Side-chain swaps in a nanobody against a Methanothrix MoaD/ThiS family protein

The target was a MoaD/ThiS family protein from Methanothrix sp.

Target sequence: MRIRLRSFGSLRRYLGRDLMIEIDEGSLLRDVLLSLPEHERLLDGLKIRDDIYVLVNGRSVSDINTALNDGDEISIVPAIIGG

Starting nanobody, numbered sequentially along the chain: QVQLQESGGGLVMTGGSLRLSCAVSGRTFSVKTMAWFRQAPGKEREFVSGMSLSSGRTYSADSVKDRFTISRDKTKNTVYLQMNSLKPEDTAVYYCAAMKLVFPPEDLNARTANYWGQGTQVTVSS

Predicted structure:
Amino acid sequence: MRIRLRSFGSLRRYLGRDLMIEIDEGSLLRDVLLSLPEHERLLDGLKIRDDIYVLVNGRSVSDINTALNDGDEISIVPAIIGG
Amino acid sequence: QVQLQESGGGLVMTGGSLRLSCAVSGRTFSVKTMAWFRQAPGKEREFVSGMSLSSGRTYSADSVKDRFTISRDKTKNTVYLQMNSLKPEDTAVYYCAAMKLVFPPEDLNARTANYWGQGTQVTVSS
Repeated sequence: MRIRLRSFGSLRRYLGRDLMIEIDEGSLLRDVLLSLPEHERLLDGLKIRDDIYVLVNGRSVSDINTALNDGDEISIVPAIIGG
Repeated sequence: QVQLQESGGGLVMTGGSLRLSCAVSGRTFSVKTMAWFRQAPGKEREFVSGMSLSSGRTYSADSVKDRFTISRDKTKNTVYLQMNSLKPEDTAVYYCAAMKLVFPPEDLNARTANYWGQGTQVTVSS
């Protein structure tokens, strides 16, 4: 299946603006995130870092065990402004 | 957990040929894409050629696509870069890289590589 990974703000310097990724059917969000180079920029262990938002199809997720489907869009967004 | 070791670099005359090797060891089942990059003095590391290990599809930068060929020997866990018709502008340190994800050709860049070799110098003299 094909997944789109979009990076926003300062994270564009990490992975560029857009990537297309081909992965096995039934893959989880963690399978993508843990396979990225320097994934510690996004994850603290198995948790999304407090200064990063991860969205799947525009909806924020906190559980990296979230299932992915073909055509899903993952967005990584820095939380550089206090909430 | 993946180790990459380049070899085969050296000095060669303009118009000559050279074959680089990249021995791949460790947890190799996680590697989905192999690629070669190069870096000339004072320049950024640039993509040269890559291969998807699942499909066998290859891609090369426009500057080398008619002269360089990436290939693989599955039995030896080795990836090769055959470099023909070498020019002085090909002088660089050549790096082998491995990626744990599969990307289309336009997304094969240094940011998407998980593992790097130490590099091997190629010098093309006039």

All structures and binding outcomes here were computed from models of the complex, and none was measured.

Trial 1 was F103Y, in the binder's CDR3, where Phe103 rested against target Ile21. The mutant was predicted to bind less avidly than the parent sequence. Tyr103 still touched Ile21, so the contacts did not explain the drop.

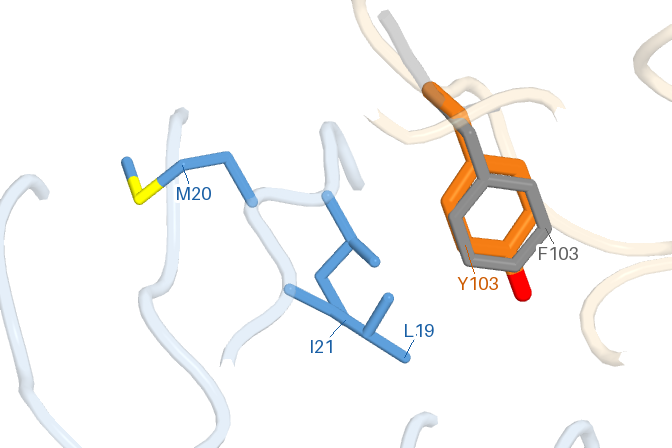
F103Y beside target Leu19, Met20 and Ile21, with the old side chain gray, the new one orange and target residues blue. Throughout, dashed lines are the polar contacts of just the one model drawn; only those that persist from model to model count as bonds in the text.

Trial 2, R111A, shortened a CDR3 arginine that lay against Leu15 in a target helix. The variant was modelled as a far worse binder than the parent sequence. It could not be placed reliably on the target, perhaps because alanine has neither the reach nor the charge of arginine.

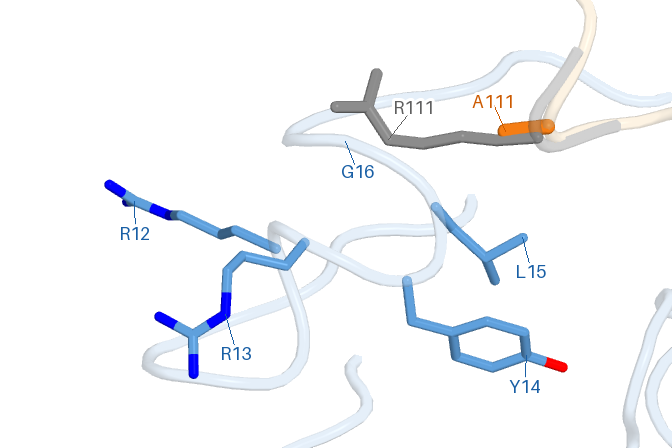
R111A with target Arg13, Tyr14 and Leu15.

Trial 3 combined K100H/F103V in CDR3. Lys100 had touched target Ser35, and Phe103 target Ile21. The pair pushed predicted binding sharply downward, and no dependable complex emerged. Both new side chains were shorter and may have fallen short of their partners, but their effects could not be separated.

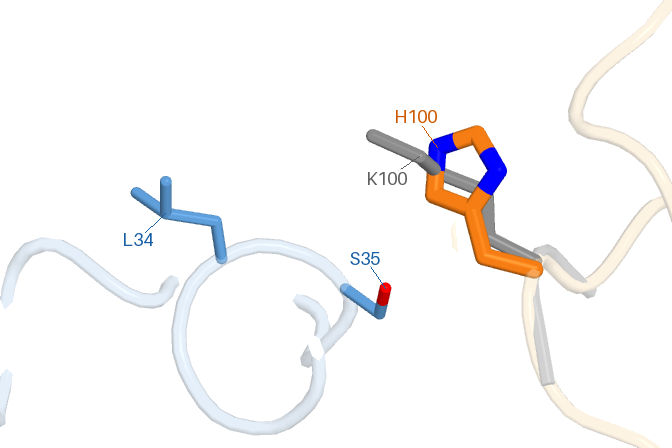
K100H near target Leu34 and Ser35.

Trial 4 was L101F/D107T, also in CDR3. Leu101 sat among target Ile21, Ser35 and Leu36, while Asp107 touched target Leu19 and hydrogen-bonded to the Met20 backbone. Per the model, the swaps probably impaired recognition severely. The binder's position became uncertain. Crowding by the phenyl ring or loss of the aspartate's hydrogen bond could each have been responsible.

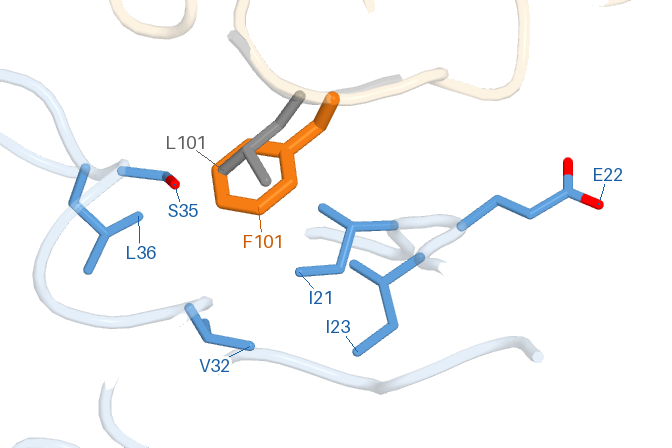
L101F among target Ile21, Val32, Ser35 and Leu36.

Trial 5, F103W, enlarged the ring next to target Ile21. Compared with the parent sequence, this binder showed a large loss of predicted affinity. The model settled on no trustworthy arrangement, suggesting that the indole was too big for the space.

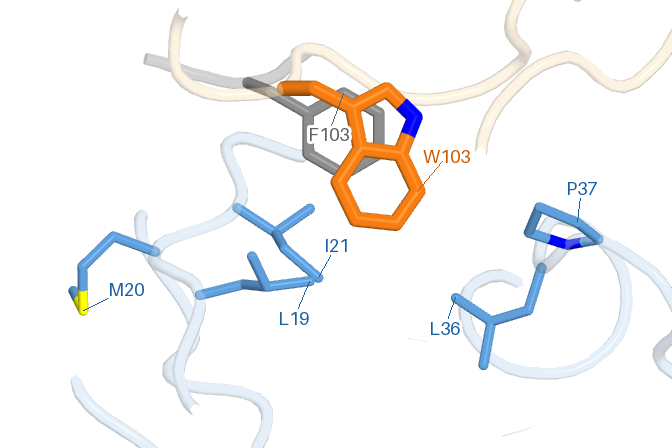
F103W with target Leu19, Ile21, Leu36 and Pro37.

Trial 6 was T112F, at a CDR3 threonine touching Leu19 on a target strand. Carrying it, the binder formed a weaker computed interaction than the parent sequence did. Phe112 reached both Leu15 and Leu19 of the target, and binder Phe103 now met Leu19 too. The extra hydrophobic contact brought no benefit, and the cause of the decline was unclear.

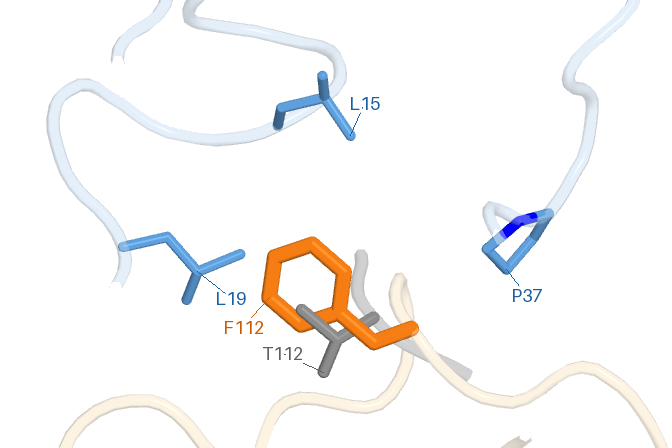
T112F next to target Leu15, Leu19 and Pro37.

Trial 7, P104D, replaced a CDR3 proline that leaned on Met20 in the same target strand. The mutant was expected to bind far more avidly, and it became the parent sequence. Asp104 kept the Met20 contact, added a backbone-to-backbone hydrogen bond with it, and formed a salt bridge with target Arg2. Binder Phe103 also gained contact with Leu19. Proline has no backbone NH to donate, so the swap probably let the loop pair more fully with the strand while placing a negative charge beside a positive one.

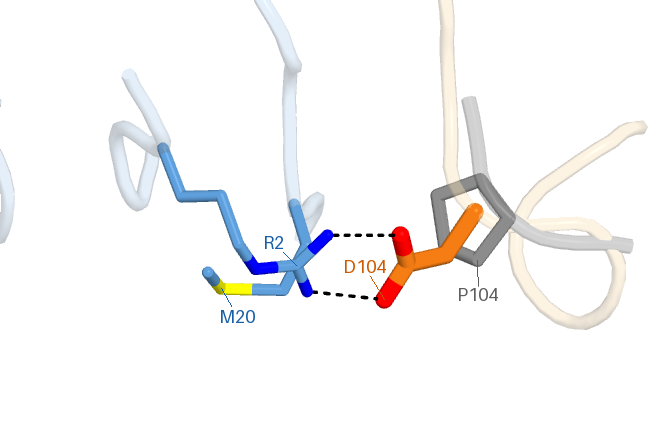
P104D with target Arg2 and Met20.

Trial 8 paired S52V in CDR2 with L108I in CDR3. Neither original residue had a consistent contact with the target. The variant was a better predicted binder than the parent sequence and took its place, so subsequent trials carried S52V/P104D/L108I. The new side chains made no lasting target contact either, but binder Arg57 gained a salt bridge with target Glu22, while binder Thr112 left Leu19. One or both swaps may have acted indirectly by repositioning the loops.

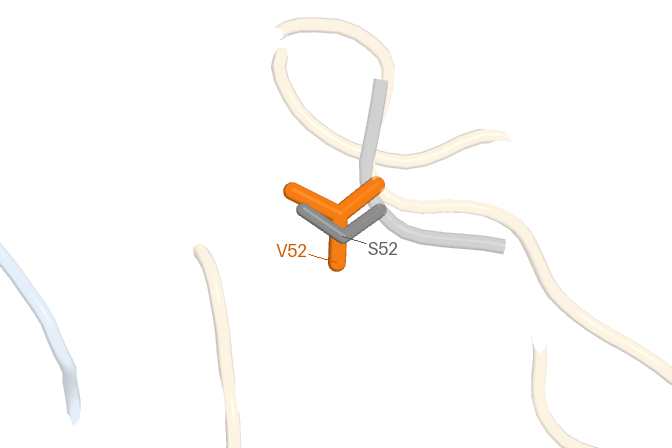
S52V, with no target residue near enough to be drawn.

Trial 9 tested F103Y on the new parent sequence, in which Phe103 touched both Leu19 and Ile21 of the target. Predicted binding stayed essentially where it was, and the swap was not kept. Tyr103 held both contacts. The cost seen in trial 1 therefore seemed to depend on the surrounding sequence.

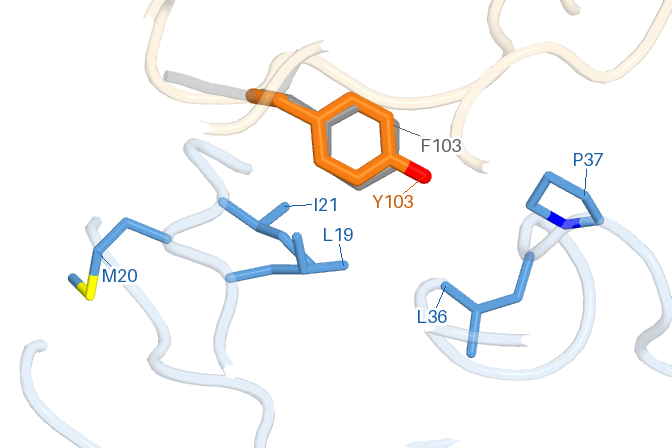
F103Y with target Leu19, Ile21, Leu36 and Pro37.

Trial 10 was K100N/F103Y, changing the binder residues that met target Ser35 and the Leu19 and Ile21 pair, respectively. Per the model, recognition probably remained intact, and the parent sequence stayed. Both new residues kept those contacts, suggesting that position 100 did not need a positive charge. Binder Arg111, which in the parent sequence now hydrogen-bonded to the backbone of target Arg13, lost that bond at no evident cost.

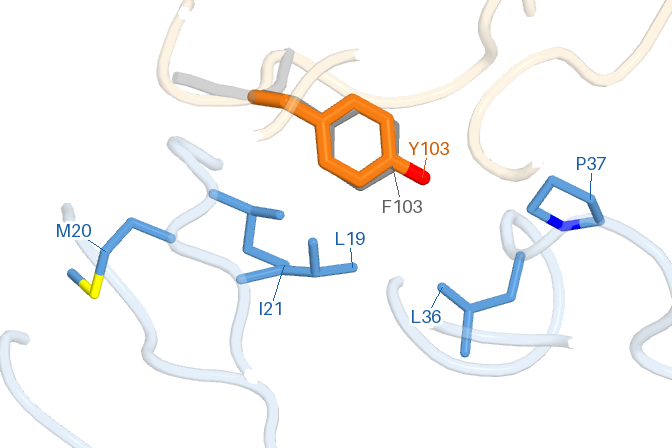
The F103Y swap of this pair, near target Leu19, Met20 and Ile21.

Trial 11, N114D, altered a CDR3 asparagine that hydrogen-bonded to the backbone of target Ser35 and lay against Pro37. Relative to the parent sequence, the binder showed a steep fall in computed affinity. No reliable complex was obtained. Aspartate is nearly the same shape but lacks the amide NH2, so it probably could not donate a hydrogen bond to the backbone carbonyls at the end of this target helix.

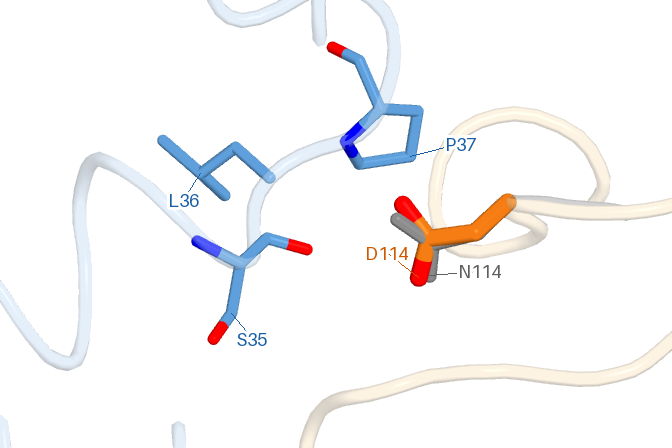
N114D laid onto the parent sequence's pose, beside target Ser35, Leu36 and Pro37.

Trial 12 was F103Y/A113V. Binder Phe103 contacted target Leu19 and Ile21, and Ala113, also in CDR3, only grazed Pro37. With both swaps, the modelled interaction roughly matched that of the parent sequence, which was retained. Tyr103 kept its partners and Val113 still just brushed Pro37, apparently too peripheral to add much. The bond from binder Arg111 to target Arg13 was again absent.

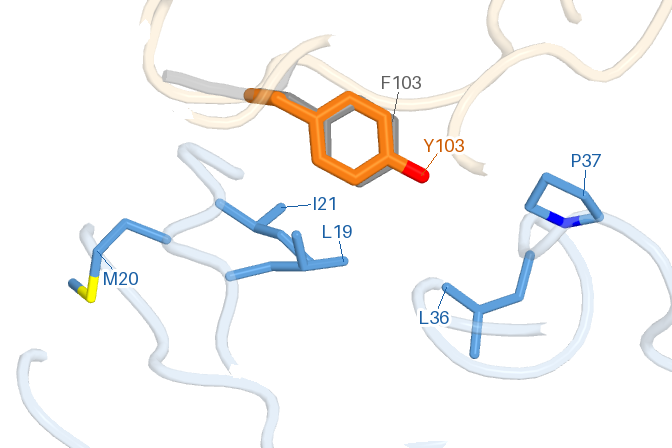
The F103Y swap of this pair, with target Leu19, Ile21 and Pro37.

Trial 13, N114W, put a large aromatic group where the binder's asparagine met target Ser35 and Pro37. The mutant was predicted to bind much less avidly than the parent sequence. Trp114 spread across target Ser35, Leu36, Pro37 and His39, but the hydrogen bond to Ser35 was gone, as was the one from binder Arg111 to Arg13. Broader contact apparently could not replace a small, well-placed polar group.

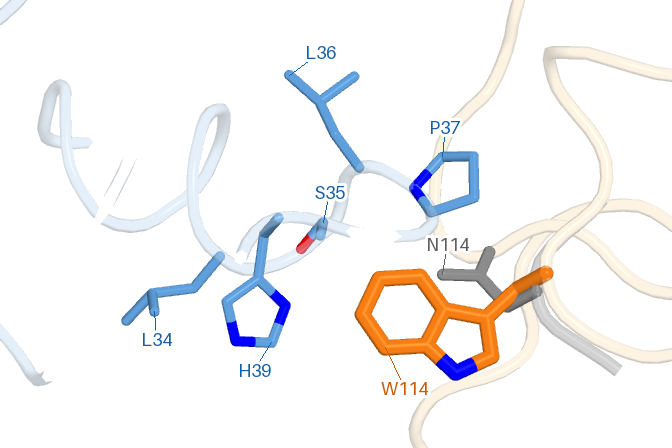
N114W against target Ser35, Leu36, Pro37 and His39.

Trial 14 was V102L/N114K. Val102 in CDR3 touched target Glu22 and shared a backbone-to-backbone hydrogen bond with it, while Asn114 engaged Ser35 and Pro37. The variant was a worse predicted binder than the parent sequence. Leu102 preserved both Glu22 interactions. Lys114 hydrogen-bonded to target His39 and the Leu34 and Leu36 backbones, and touched Ser35 through Pro37. Binder Leu101 also gained target Val32, and Thr112 regained Leu19. However, the binder lost the Arg57 salt bridge to Glu22, the Asp104 packing against Met20 and the Arg111 bond to Arg13. The binder may have shifted at the expense of its existing anchors, though neither swap could be singled out.

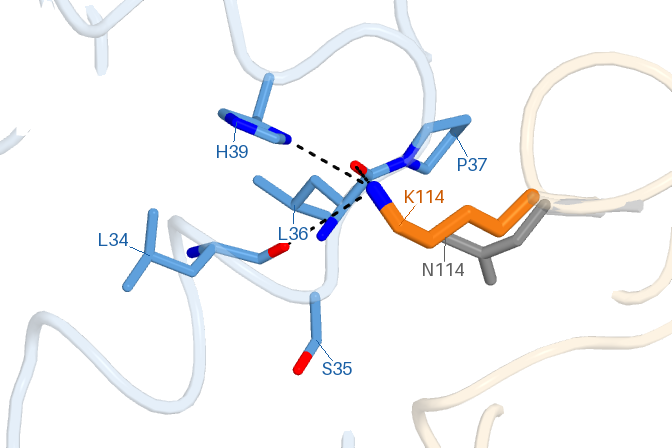
N114K with target Leu34, Leu36, Pro37 and His39.

Trial 15, V102S, made the binder residue paired with target Glu22 smaller and polar. This moved predicted binding downward. Ser102 still touched Glu22 and kept the backbone bond, but the salt bridge from binder Arg57 disappeared, as it had in the variant with Leu102. Valine's branched shape may help hold Glu22 where Arg57 can reach it.

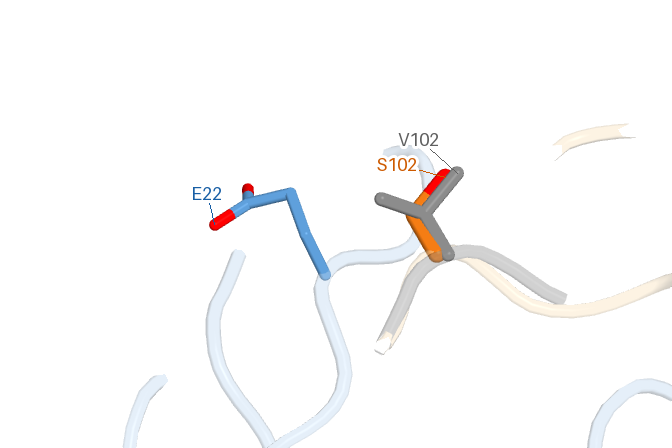
V102S beside target Glu22.

Trial 16, R111E, reversed the charge of the binder residue that bonded to the target's Arg13 backbone and rested on Tyr14. The model indicated that recognition was probably badly impaired. Glu111 made only glancing contact with target Arg13, Tyr14 and Pro37. Since alanine had also fared poorly and the hydrogen bond alone had seemed dispensable, arginine's long reach along the helix, perhaps with its charge, was the likelier requirement.

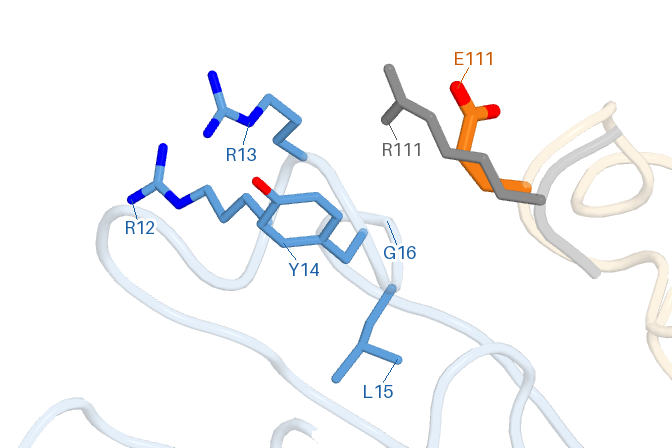
R111E near target Arg12, Arg13 and Tyr14.

Trial 17 was D104F/A113M. Binder Asp104 held the salt bridge to target Arg2 and the backbone pairing with Met20, while Ala113 skimmed Pro37. Against the parent sequence, the binder showed a major loss of expected affinity. Its placement on the target was unresolved. Phenylalanine cannot form the salt bridge, a plausible cause, but methionine at 113 may have contributed.

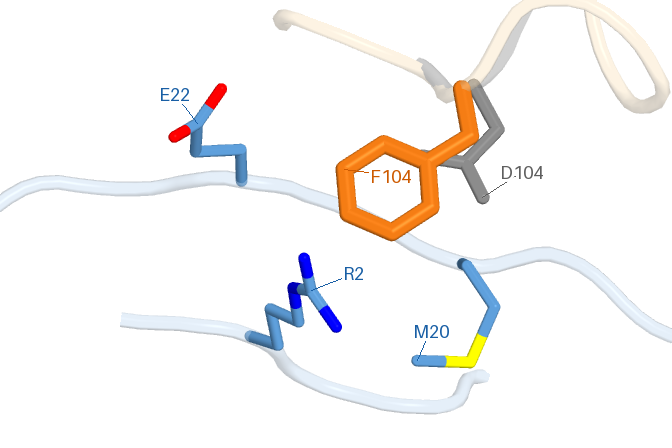
D104F with target Arg2, Met20 and Glu22.

Trial 18, R57M, removed the charge from the CDR2 residue that formed a salt bridge with target Glu22. Carrying it, the binder had a far weaker predicted interaction than the parent sequence. No convincing complex was found. Methionine is long but neutral, which suggested that the charge pairing mattered in this sequence.

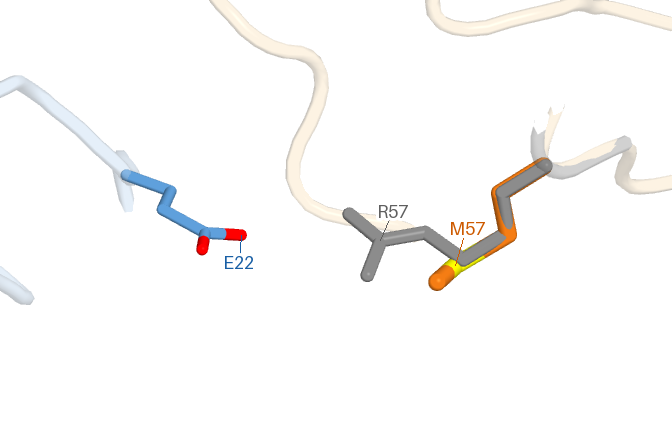
R57M laid onto the parent sequence's pose, next to target Glu22.

The best design overall was S52V/P104D/L108I, from trial 8. It was predicted to bind far better than the starting nanobody, with a confidently modelled interface.

Final sequence: QVQLQESGGGLVMTGGSLRLSCAVSGRTFSVKTMAWFRQAPGKEREFVSGMVLSSGRTYSADSVKDRFTISRDKTKNTVYLQMNSLKPEDTAVYYCAAMKLVFDPEDINARTANYWGQGTQVTVSS

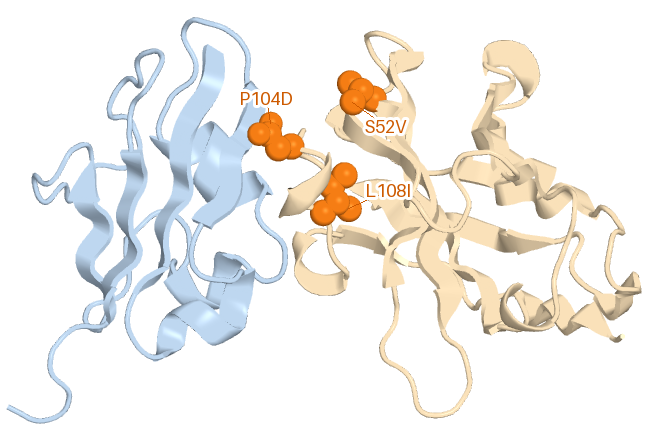
The whole final complex, with the target pale blue, the binder pale orange and the side chains that differ from the start as orange spheres.

The predictions favored a CDR3 running along the target strand from Leu19 to Glu22, held by backbone hydrogen bonds from binder positions 102 and 104. They favored a charge pair on either side, binder Asp104 with target Arg2 and binder Arg57 with target Glu22. Val102 was preferred to serine, and Phe103 covered target Leu19 and Ile21, with tyrosine an equal only in the improved sequence. Binder Leu101 and Asp107 were best retained, although they were changed only together. Toward the target helices, the models favored the long, positive Arg111 by Arg13 and Tyr14, and the small hydrogen-bond donor Asn114 at Ser35. Val52 and Ile108 helped as a pair from outside the interface, while Asn100 and Val113 were tolerated alongside Tyr103.

The predictions argued against proline at 104, against neutralizing Arg57, against alanine at 111, and against an acidic residue at 111 or 114. They also disfavored tryptophan at 103 or 114 and phenylalanine at 112, even where the larger ring touched more of the target.